# Nanobody substitutions against a *Bacillus cereus* thermonuclease family protein

The nanobody covered a surface of a *Bacillus cereus* thermonuclease family protein formed by β-strands, neighboring loops and part of a helix, with both nonpolar and charged side chains. All structures and binding outcomes here were computed, not measured.

Target sequence: MDGDTIIVDNKGQEKKVRMLLLDTPESVKPNEAPMPYRKEASHYTKQLLEGKTVELVYDKGQKQDHYQRDLAYVFLNRKCVESEILREGLGVVRYVKEPNTTLYEDFKQAQEEEKKEKKGVWSKNGYVTQKGKETSYN

Starting nanobody: EVQLVESGGGLVQPGGSLRLSCVGSGRLSDLYFVGWYRQAPGQEPEFLARITYDGSIRYADSVKGRFTISRDLAKSTVYLQMDYLKPEDTAVYYCNALSVGLGEFAWGQGTQVTVSS

Predicted complex (target, then binder):
Amino acid sequence: MDGDTIIVDNKGQEKKVRMLLLDTPESVKPNEAPMPYRKEASHYTKQLLEGKTVELVYDKGQKQDHYQRDLAYVFLNRKCVESEILREGLGVVRYVKEPNTTLYEDFKQAQEEEKKEKKGVWSKNGYVTQKGKETSYN
Amino acid sequence: EVQLVESGGGLVQPGGSLRLSCVGSGRLSDLYFVGWYRQAPGQEPEFLARITYDGSIRYADSVKGRFTISRDLAKSTVYLQMDYLKPEDTAVYYCNALSVGLGEFAWGQGTQVTVSS
Repeated sequence: MDGDTIIVDNKGQEKKVRMLLLDTPESVKPNEAPMPYRKEASHYTKQLLEGKTVELVYDKGQKQDHYQRDLAYVFLNRKCVESEILREGLGVVRYVKEPNTTLYEDFKQAQEEEKKEKKGVWSKNGYVTQKGKETSYN
Repeated sequence: EVQLVESGGGLVQPGGSLRLSCVGSGRLSDLYFVGWYRQAPGQEPEFLARITYDGSIRYADSVKGRFTISRDLAKSTVYLQMDYLKPEDTAVYYCNALSVGLGEFAWGQGTQVTVSS
């Protein structure tokens, strides 16, 4: 899995979860160079969550995407995992689509703090672009 | 199931004040956070303020200095004190909460605040 998508075991069934409002650097298409920080993001998420029991929190809107991934916020030990990834500079706030936006301001604040610290993806000049509520990789 | 009921909305003149209340069905300390949003017609919901279970408080920049969130754990009530109200504060104000244990957000029915001469 990548940094913003995990697989969980829910009562003996595997369930793919796509973390809401988060985009981590991902594997690129075949024949393209990997995105900077892709391995760091994937490794961080795996190291944080592997073997752990998490709680999924669904927002008001769509619960699954058309790839049959659950769209949820992920919590571990009373901490929001998306916020932790953002605070490490290993993801950005993206895919901000109403009504699945309840934690947007929390995630925006976490992102802006790491932008000030020039941590992770923010340390690379020109790599990250912000436009409106969306943040994306170049 | 978490139930939230807002009250205290109404009509107020510019520069005036209102205090909104949000009463919860259970203990507030069992919730991850409780807070306030507002929505004007044709607009997306706007975060205003919240208190997290550890007592920490956040405000949106648009209301910082004018709005104050507080809570009374004994009464299972969260308050939003709104001062120096402006016509652009006109909206339906919602209390909301997150229960991580239940895996869900809860929203109240909303209370109308109208700031007008």

Numbering is sequential along each chain and follows no antibody scheme. Initially, the binder's CDR3 loop lay across target Val57, Tyr58, Tyr73 and Phe75, while CDR2 reached target Arg78, Asp106 and Gln109. Each variant was made from the working design, the best so far, and its substitutions were carried forward only where stated.

## D30N, Y53F, S56V and G103S

Benchmarked against the starting design, the D30N/Y53F/S56V/G103S variant ranked about equally for predicted binding. Binder positions 30 and 56 made no stable contact before or after, and Phe53 rested on target Arg78 as tyrosine had. Ser103 kept glycine's backbone hydrogen bond to target Tyr58. Binder Tyr32 and Phe33 gained contacts while Val100 and Phe105 lost some, changes that may have canceled out.

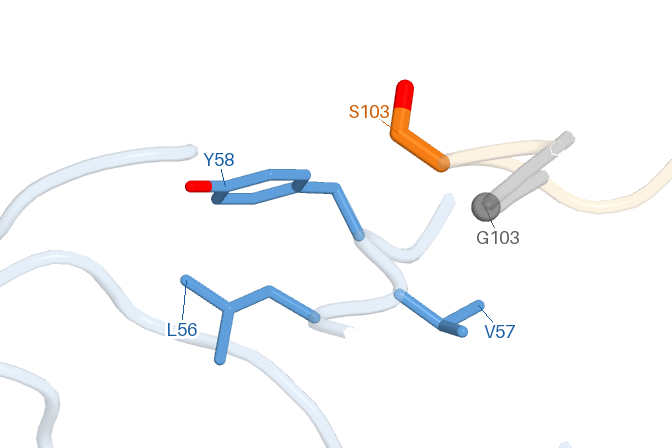
G103S beside target Leu56, Val57 and Tyr58, with the old side chain gray, the new one orange and target residues blue. The close-ups each come from a single predicted structure, whose polar contacts are dashed; the text counts only contacts that most of the models share.

## V100I and F105V

Where V100I and F105V were made, predicted affinity climbed, and both were kept. Ile100 brought a larger nonpolar side chain to the same target residues, Glu55 and Phe75. Val105 gave up phenylalanine's contacts with target Val57, Tyr73 and Leu103 but formed a backbone hydrogen bond with target Tyr58. The smaller residue may have let CDR3 settle against the strand, although neither substitution was tested alone.

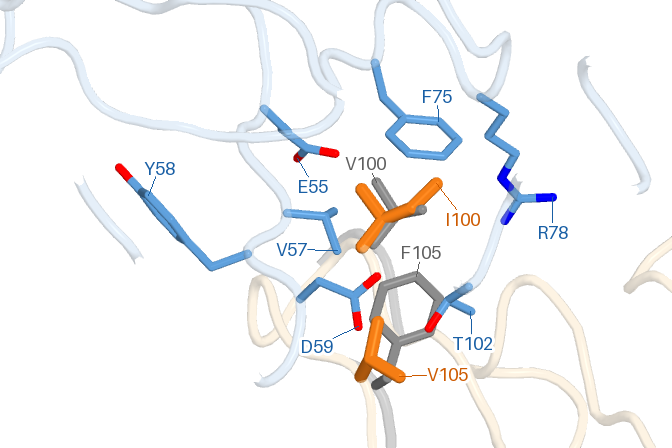
F105V and V100I with target Glu55, Tyr58, Asp59, Phe75 and Thr102.

## T52R and Y53E

Predicted binding improved after T52R and Y53E, which joined the working design. Arg52 formed a salt bridge with target Asp106, where threonine had made no lasting contact. Glu53 replaced an aromatic contact on target Arg78 with another salt bridge. Matching these charges probably outweighed the loss of binder Tyr37's hydrogen bond to the backbone of target Thr102.

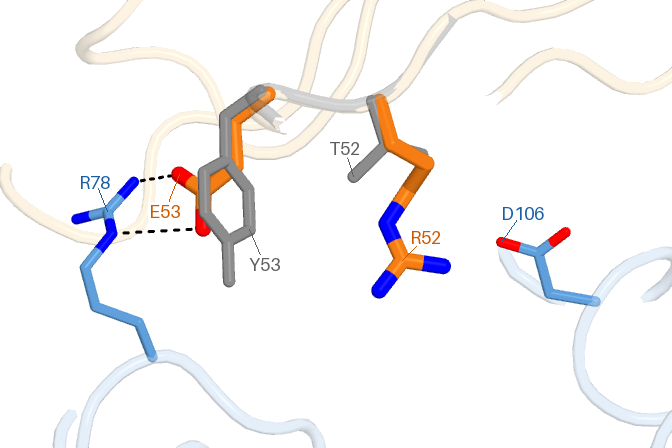
Y53E and T52R with target Arg78 and Asp106.

## G101P

The modelled interaction between the target and the G101P variant was essentially unaffected. Gly101 had only grazed target Glu55, and proline made no stable contact, so the loop apparently tolerated a more rigid residue without profiting from it.

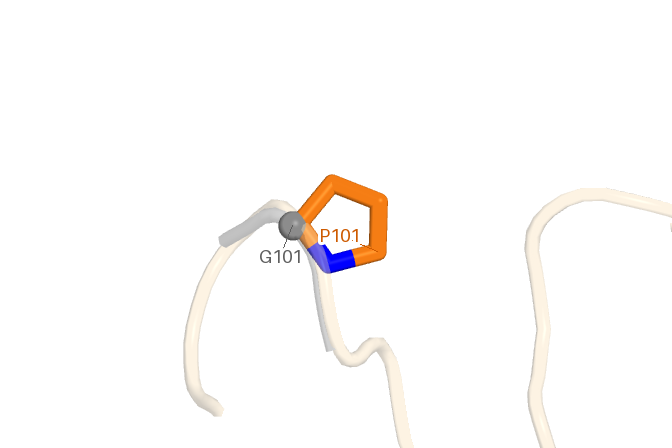
G101P, with no target residue near enough to draw.

## Y32L

Predicted affinity following Y32L turned out lower. Tyr32 had lain against target Phe75 and Leu103, whereas leucine reached only Phe75, and binder Leu98 also lost target Tyr73. The longer aromatic side chain probably covered this nonpolar patch better.

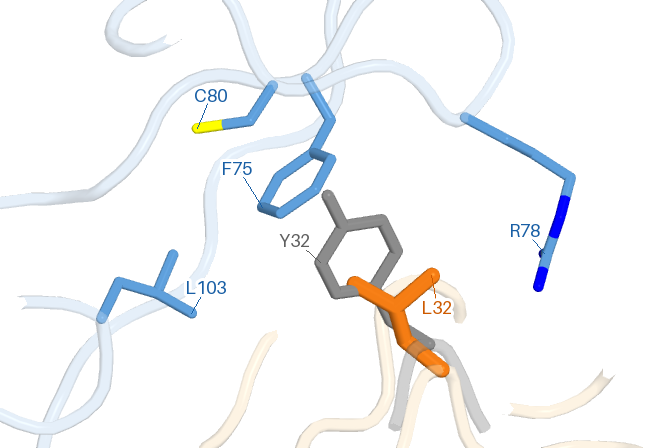
Y32L with target Phe75, Arg78, Cys80 and Leu103.

## E104R

Compared with the working design, the E104R variant ranked higher for predicted binding and replaced it. Both glutamate and arginine merely brushed target Val57 and Tyr58, so the contacts did not explain the gain. A longer-range electrostatic effect was possible.

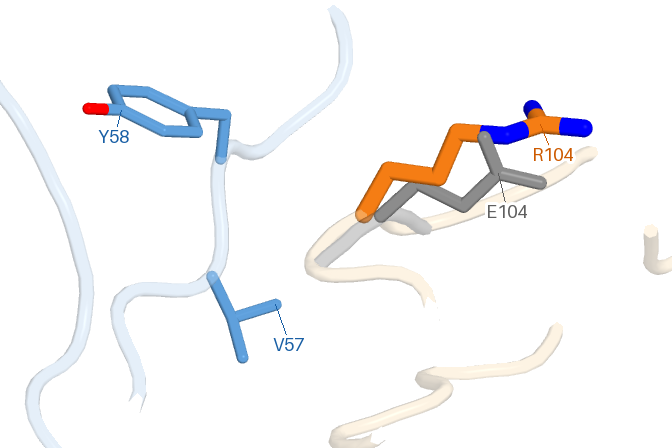
E104R beside target Val57 and Tyr58.

## L31F

With L31F, predicted affinity was preserved. Leu31 had made only marginal contact with target Arg78, and phenylalanine found no steady partner for its ring.

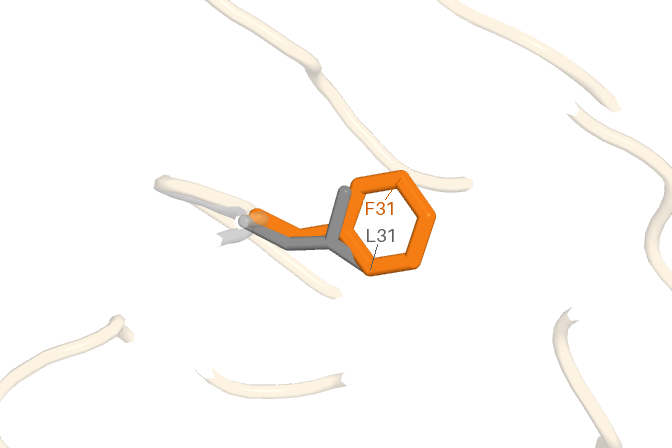
L31F, with no target residue within drawing distance.

## F33Y and R52G

Computed binding after F33Y and R52G remained comparable. Tyr33 kept the ring's contacts with target Thr102 and Leu103 and added a hydrogen bond to the Thr102 backbone. Gly52 lost the salt bridge to target Asp106. Either these effects offset each other or both were small.

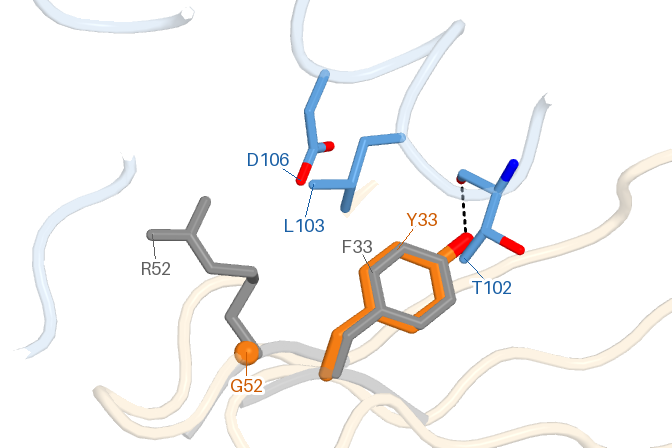
F33Y and R52G with target Thr102, Leu103 and Asp106.

## Y32F, L98A, I100V and G103S

The predicted interaction with the Y32F/L98A/I100V/G103S variant suffered greatly. Leu98 had touched target Val57, Tyr73, Phe75 and Leu103, but alanine reached only Val57. Val100 lost target Phe75, and binder Glu53 lost its salt bridge to target Arg78. Broader contacts by Phe32 and the backbone bond retained by Ser103 did not compensate. Shortening two nonpolar CDR3 side chains was the likeliest cause, though it was not isolated.

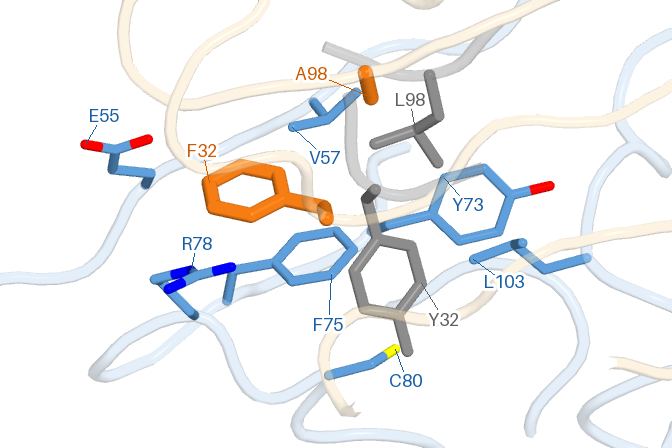
Y32F and L98A with target Val57, Tyr73, Phe75, Arg78 and Leu103.

## L98Y and G103S

Predicted affinity following L98Y and G103S turned out far lower. The binder could not be placed reliably, leaving its new contacts unknown. Because Ser103 had appeared earlier in a neutral variant, the more likely culprit was Tyr98, perhaps too bulky for leucine's site.

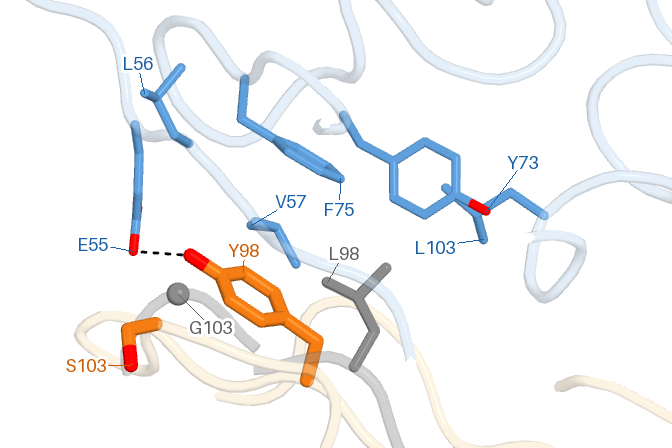
L98Y and G103S with target Val57, Tyr73, Phe75 and Leu103.

## Y32S, R52K, I100H and R104G

Against the working design, the Y32S/R52K/I100H/R104G variant ranked far lower for predicted binding. No dependable bound arrangement emerged. Binder Tyr32 and Ile100 had both covered target Phe75, which more polar residues would probably suit poorly. However, the variant also removed the favorable Arg104 and altered the binder's salt-bridging residue 52, so no single cause could be assigned.

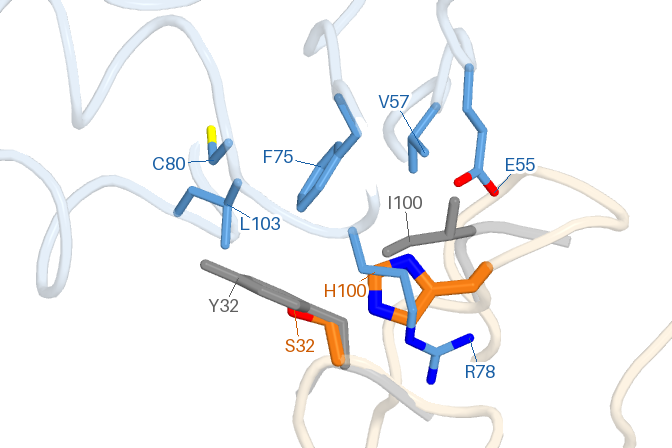
I100H and Y32S with target Glu55, Phe75 and Arg78.

## I100L

Where I100L was made, predicted affinity fell. Leucine retained target Phe75 and Arg78 but lost Glu55. Since the two side chains are isomers, the position appeared sensitive to shape as well as hydrophobicity.

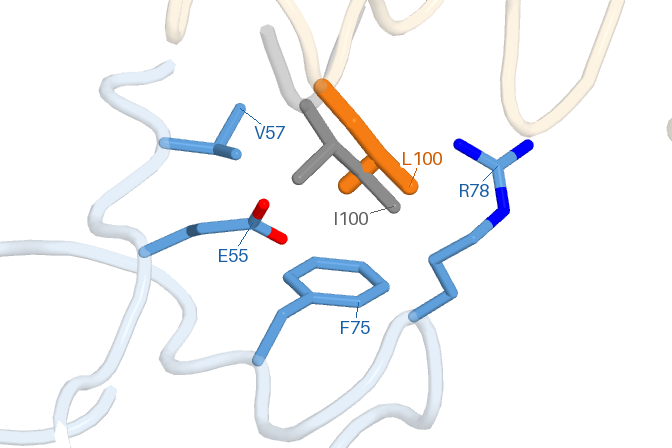
I100L with target Glu55, Val57, Phe75 and Arg78.

## Y32T and R58N

Modelled binding deteriorated after Y32T and R58N. Thr32 traded contact with target Phe75 for a hydrogen bond to target Arg78. The shorter Asn58 lost arginine's hydrogen bond to target Gln109 and scarcely reached the helix. Either loss could have mattered, and gains elsewhere, including a salt bridge from binder Asp30 to target Arg78, did not make up the difference.

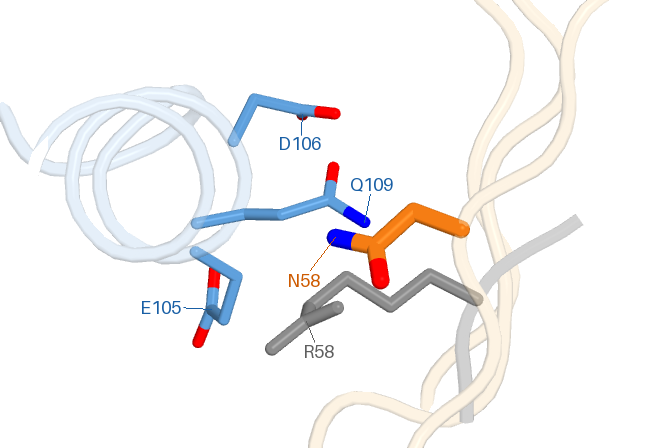
R58N beside target Glu105, Asp106 and Gln109.

## L28I, F33I, G101E and L102E

The predicted interaction with the L28I/F33I/G101E/L102E variant benefited, and all four substitutions were carried forward. Glu101 formed a salt bridge with target Arg78, giving it an acidic partner alongside binder Glu53. Ile33 kept target Leu103 but lost Thr102, while binder positions 28 and 102 remained without stable contacts. The new charge pair was the most plausible contributor, although it was not tested separately.

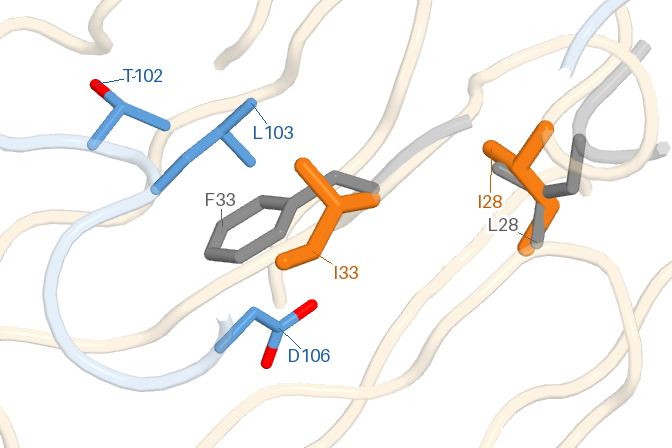
F33I and L28I with target Thr102, Leu103 and Asp106.

## L98N

Computed affinity following L98N turned out far lower. Asparagine only skimmed target Val57, Tyr73, Phe75 and Leu103, among which leucine had nestled, and binder Asn96 lost a hydrogen bond to target Thr102. This single substitution established the importance of position 98, where a polar amide of similar size apparently could not replace hydrocarbon.

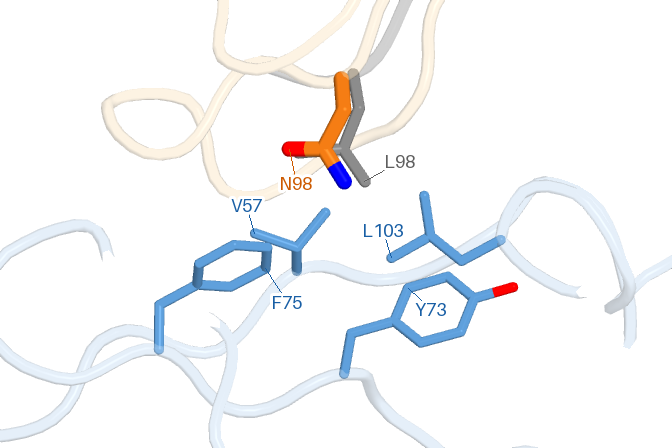
L98N with target Val57, Tyr73, Phe75 and Leu103.

## L98W and V105R

Benchmarked against the working design, the L98W/V105R variant ranked far lower for predicted binding. Its position on the target was too uncertain to assign contacts. Tryptophan may have overfilled leucine's site, or arginine may have disturbed the backbone pairing that Val105 had made with target Tyr58.

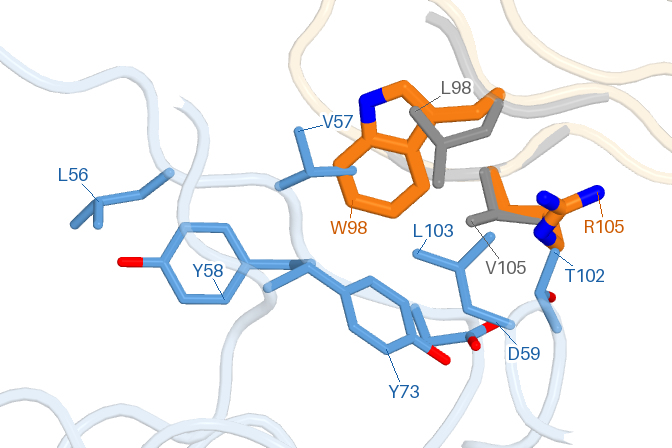
L98W and V105R, laid onto the earlier design's pose, with target Val57, Tyr58, Asp59, Tyr73 and Leu103.

## R52Y, E53F, I100L and V105F

With R52Y, E53F, I100L and V105F, predicted affinity dropped sharply. Tyr52 offered target Asp106 a hydrogen bond and Phe53 leaned on target Arg78, each in place of a salt bridge. Leu100, already unfavorable alone, retained only target Phe75. Phe105 regained broad side-chain contact but lost the backbone bond to target Tyr58. These losses probably accumulated.

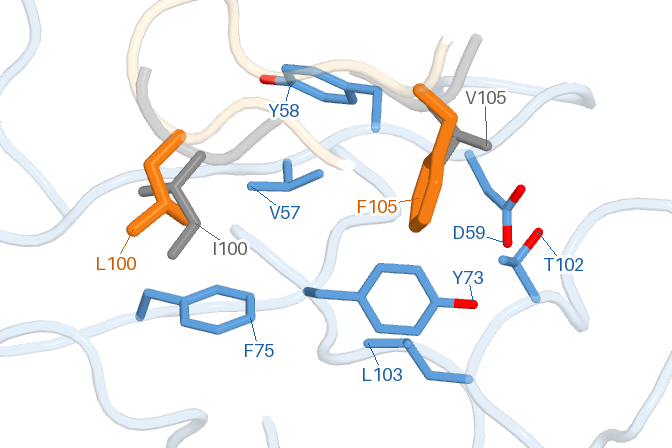
V105F and I100L with target Val57, Tyr58, Tyr73, Phe75 and Leu103.

## R52Y and I100V

Predicted binding deteriorated greatly after R52Y and I100V. Tyr52 again replaced the salt bridge to target Asp106 with a hydrogen bond, and Val100 kept target Glu55 but lost Phe75 and Arg78. Binder Asp30 and Asn96 also lost hydrogen bonds. Removing Arg52 had been tolerated alongside F33Y, which pointed toward the shorter Val100, although a penalty from tyrosine itself could not be excluded.

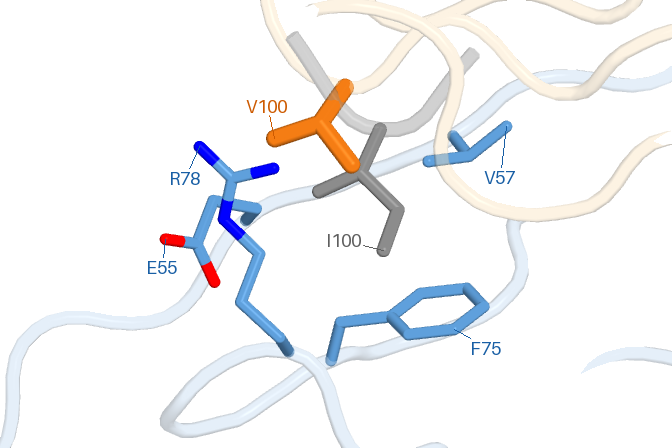
I100V with target Glu55, Val57, Phe75 and Arg78.

## The final design and the target's preferences

The best design combined L28I, F33I, T52R, Y53E, V100I, G101E, L102E, E104R and F105V. It ranked far above the starting nanobody for predicted binding, and its interface was modelled with confidence.

Final sequence: EVQLVESGGGLVQPGGSLRLSCVGSGRISDLYIVGWYRQAPGQEPEFLARIREDGSIRYADSVKGRFTISRDLAKSTVYLQMDYLKPEDTAVYYCNALSIEEGRVAWGQGTQVTVSS

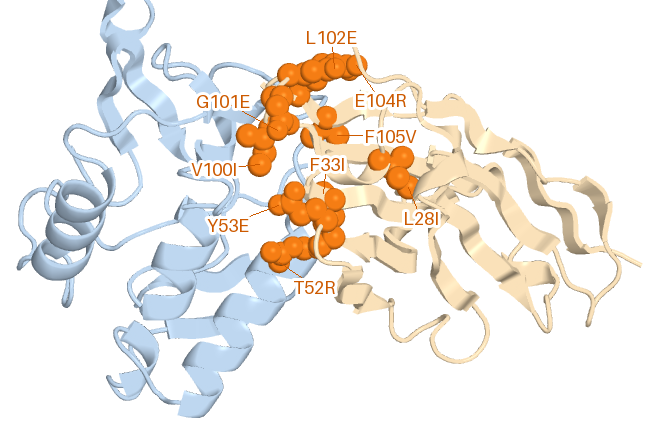
The whole final complex, with the target pale blue, the binder pale orange and side chains that differ from the start as orange spheres.

The predictions favored a closely fitted nonpolar center over target Val57, Tyr73, Phe75 and Leu103. On the binder, this meant leucine at 98, isoleucine at 100 and the aromatic tyrosine at 32, each supported by a single-substitution variant. Backbone hydrogen bonds from binder Gly103 and a compact Val105 to target Tyr58 accompanied that center.

Around it, the predictions favored complementary charges, with binder Glu53 and Glu101 facing target Arg78 and binder Arg50 and Arg52 facing target Asp106, though none of these pairs was tested alone. Arginine was also preferred to glutamate at binder position 104, for unclear reasons, and the long Arg58 may have helped by reaching target Gln109.

The changes to avoid were small, polar or bulky aromatic residues at binder position 98, shorter or differently shaped ones at 100, and loss of the ring at 32. Every variant with such a change was predicted to bind less well, even when it gained contacts elsewhere.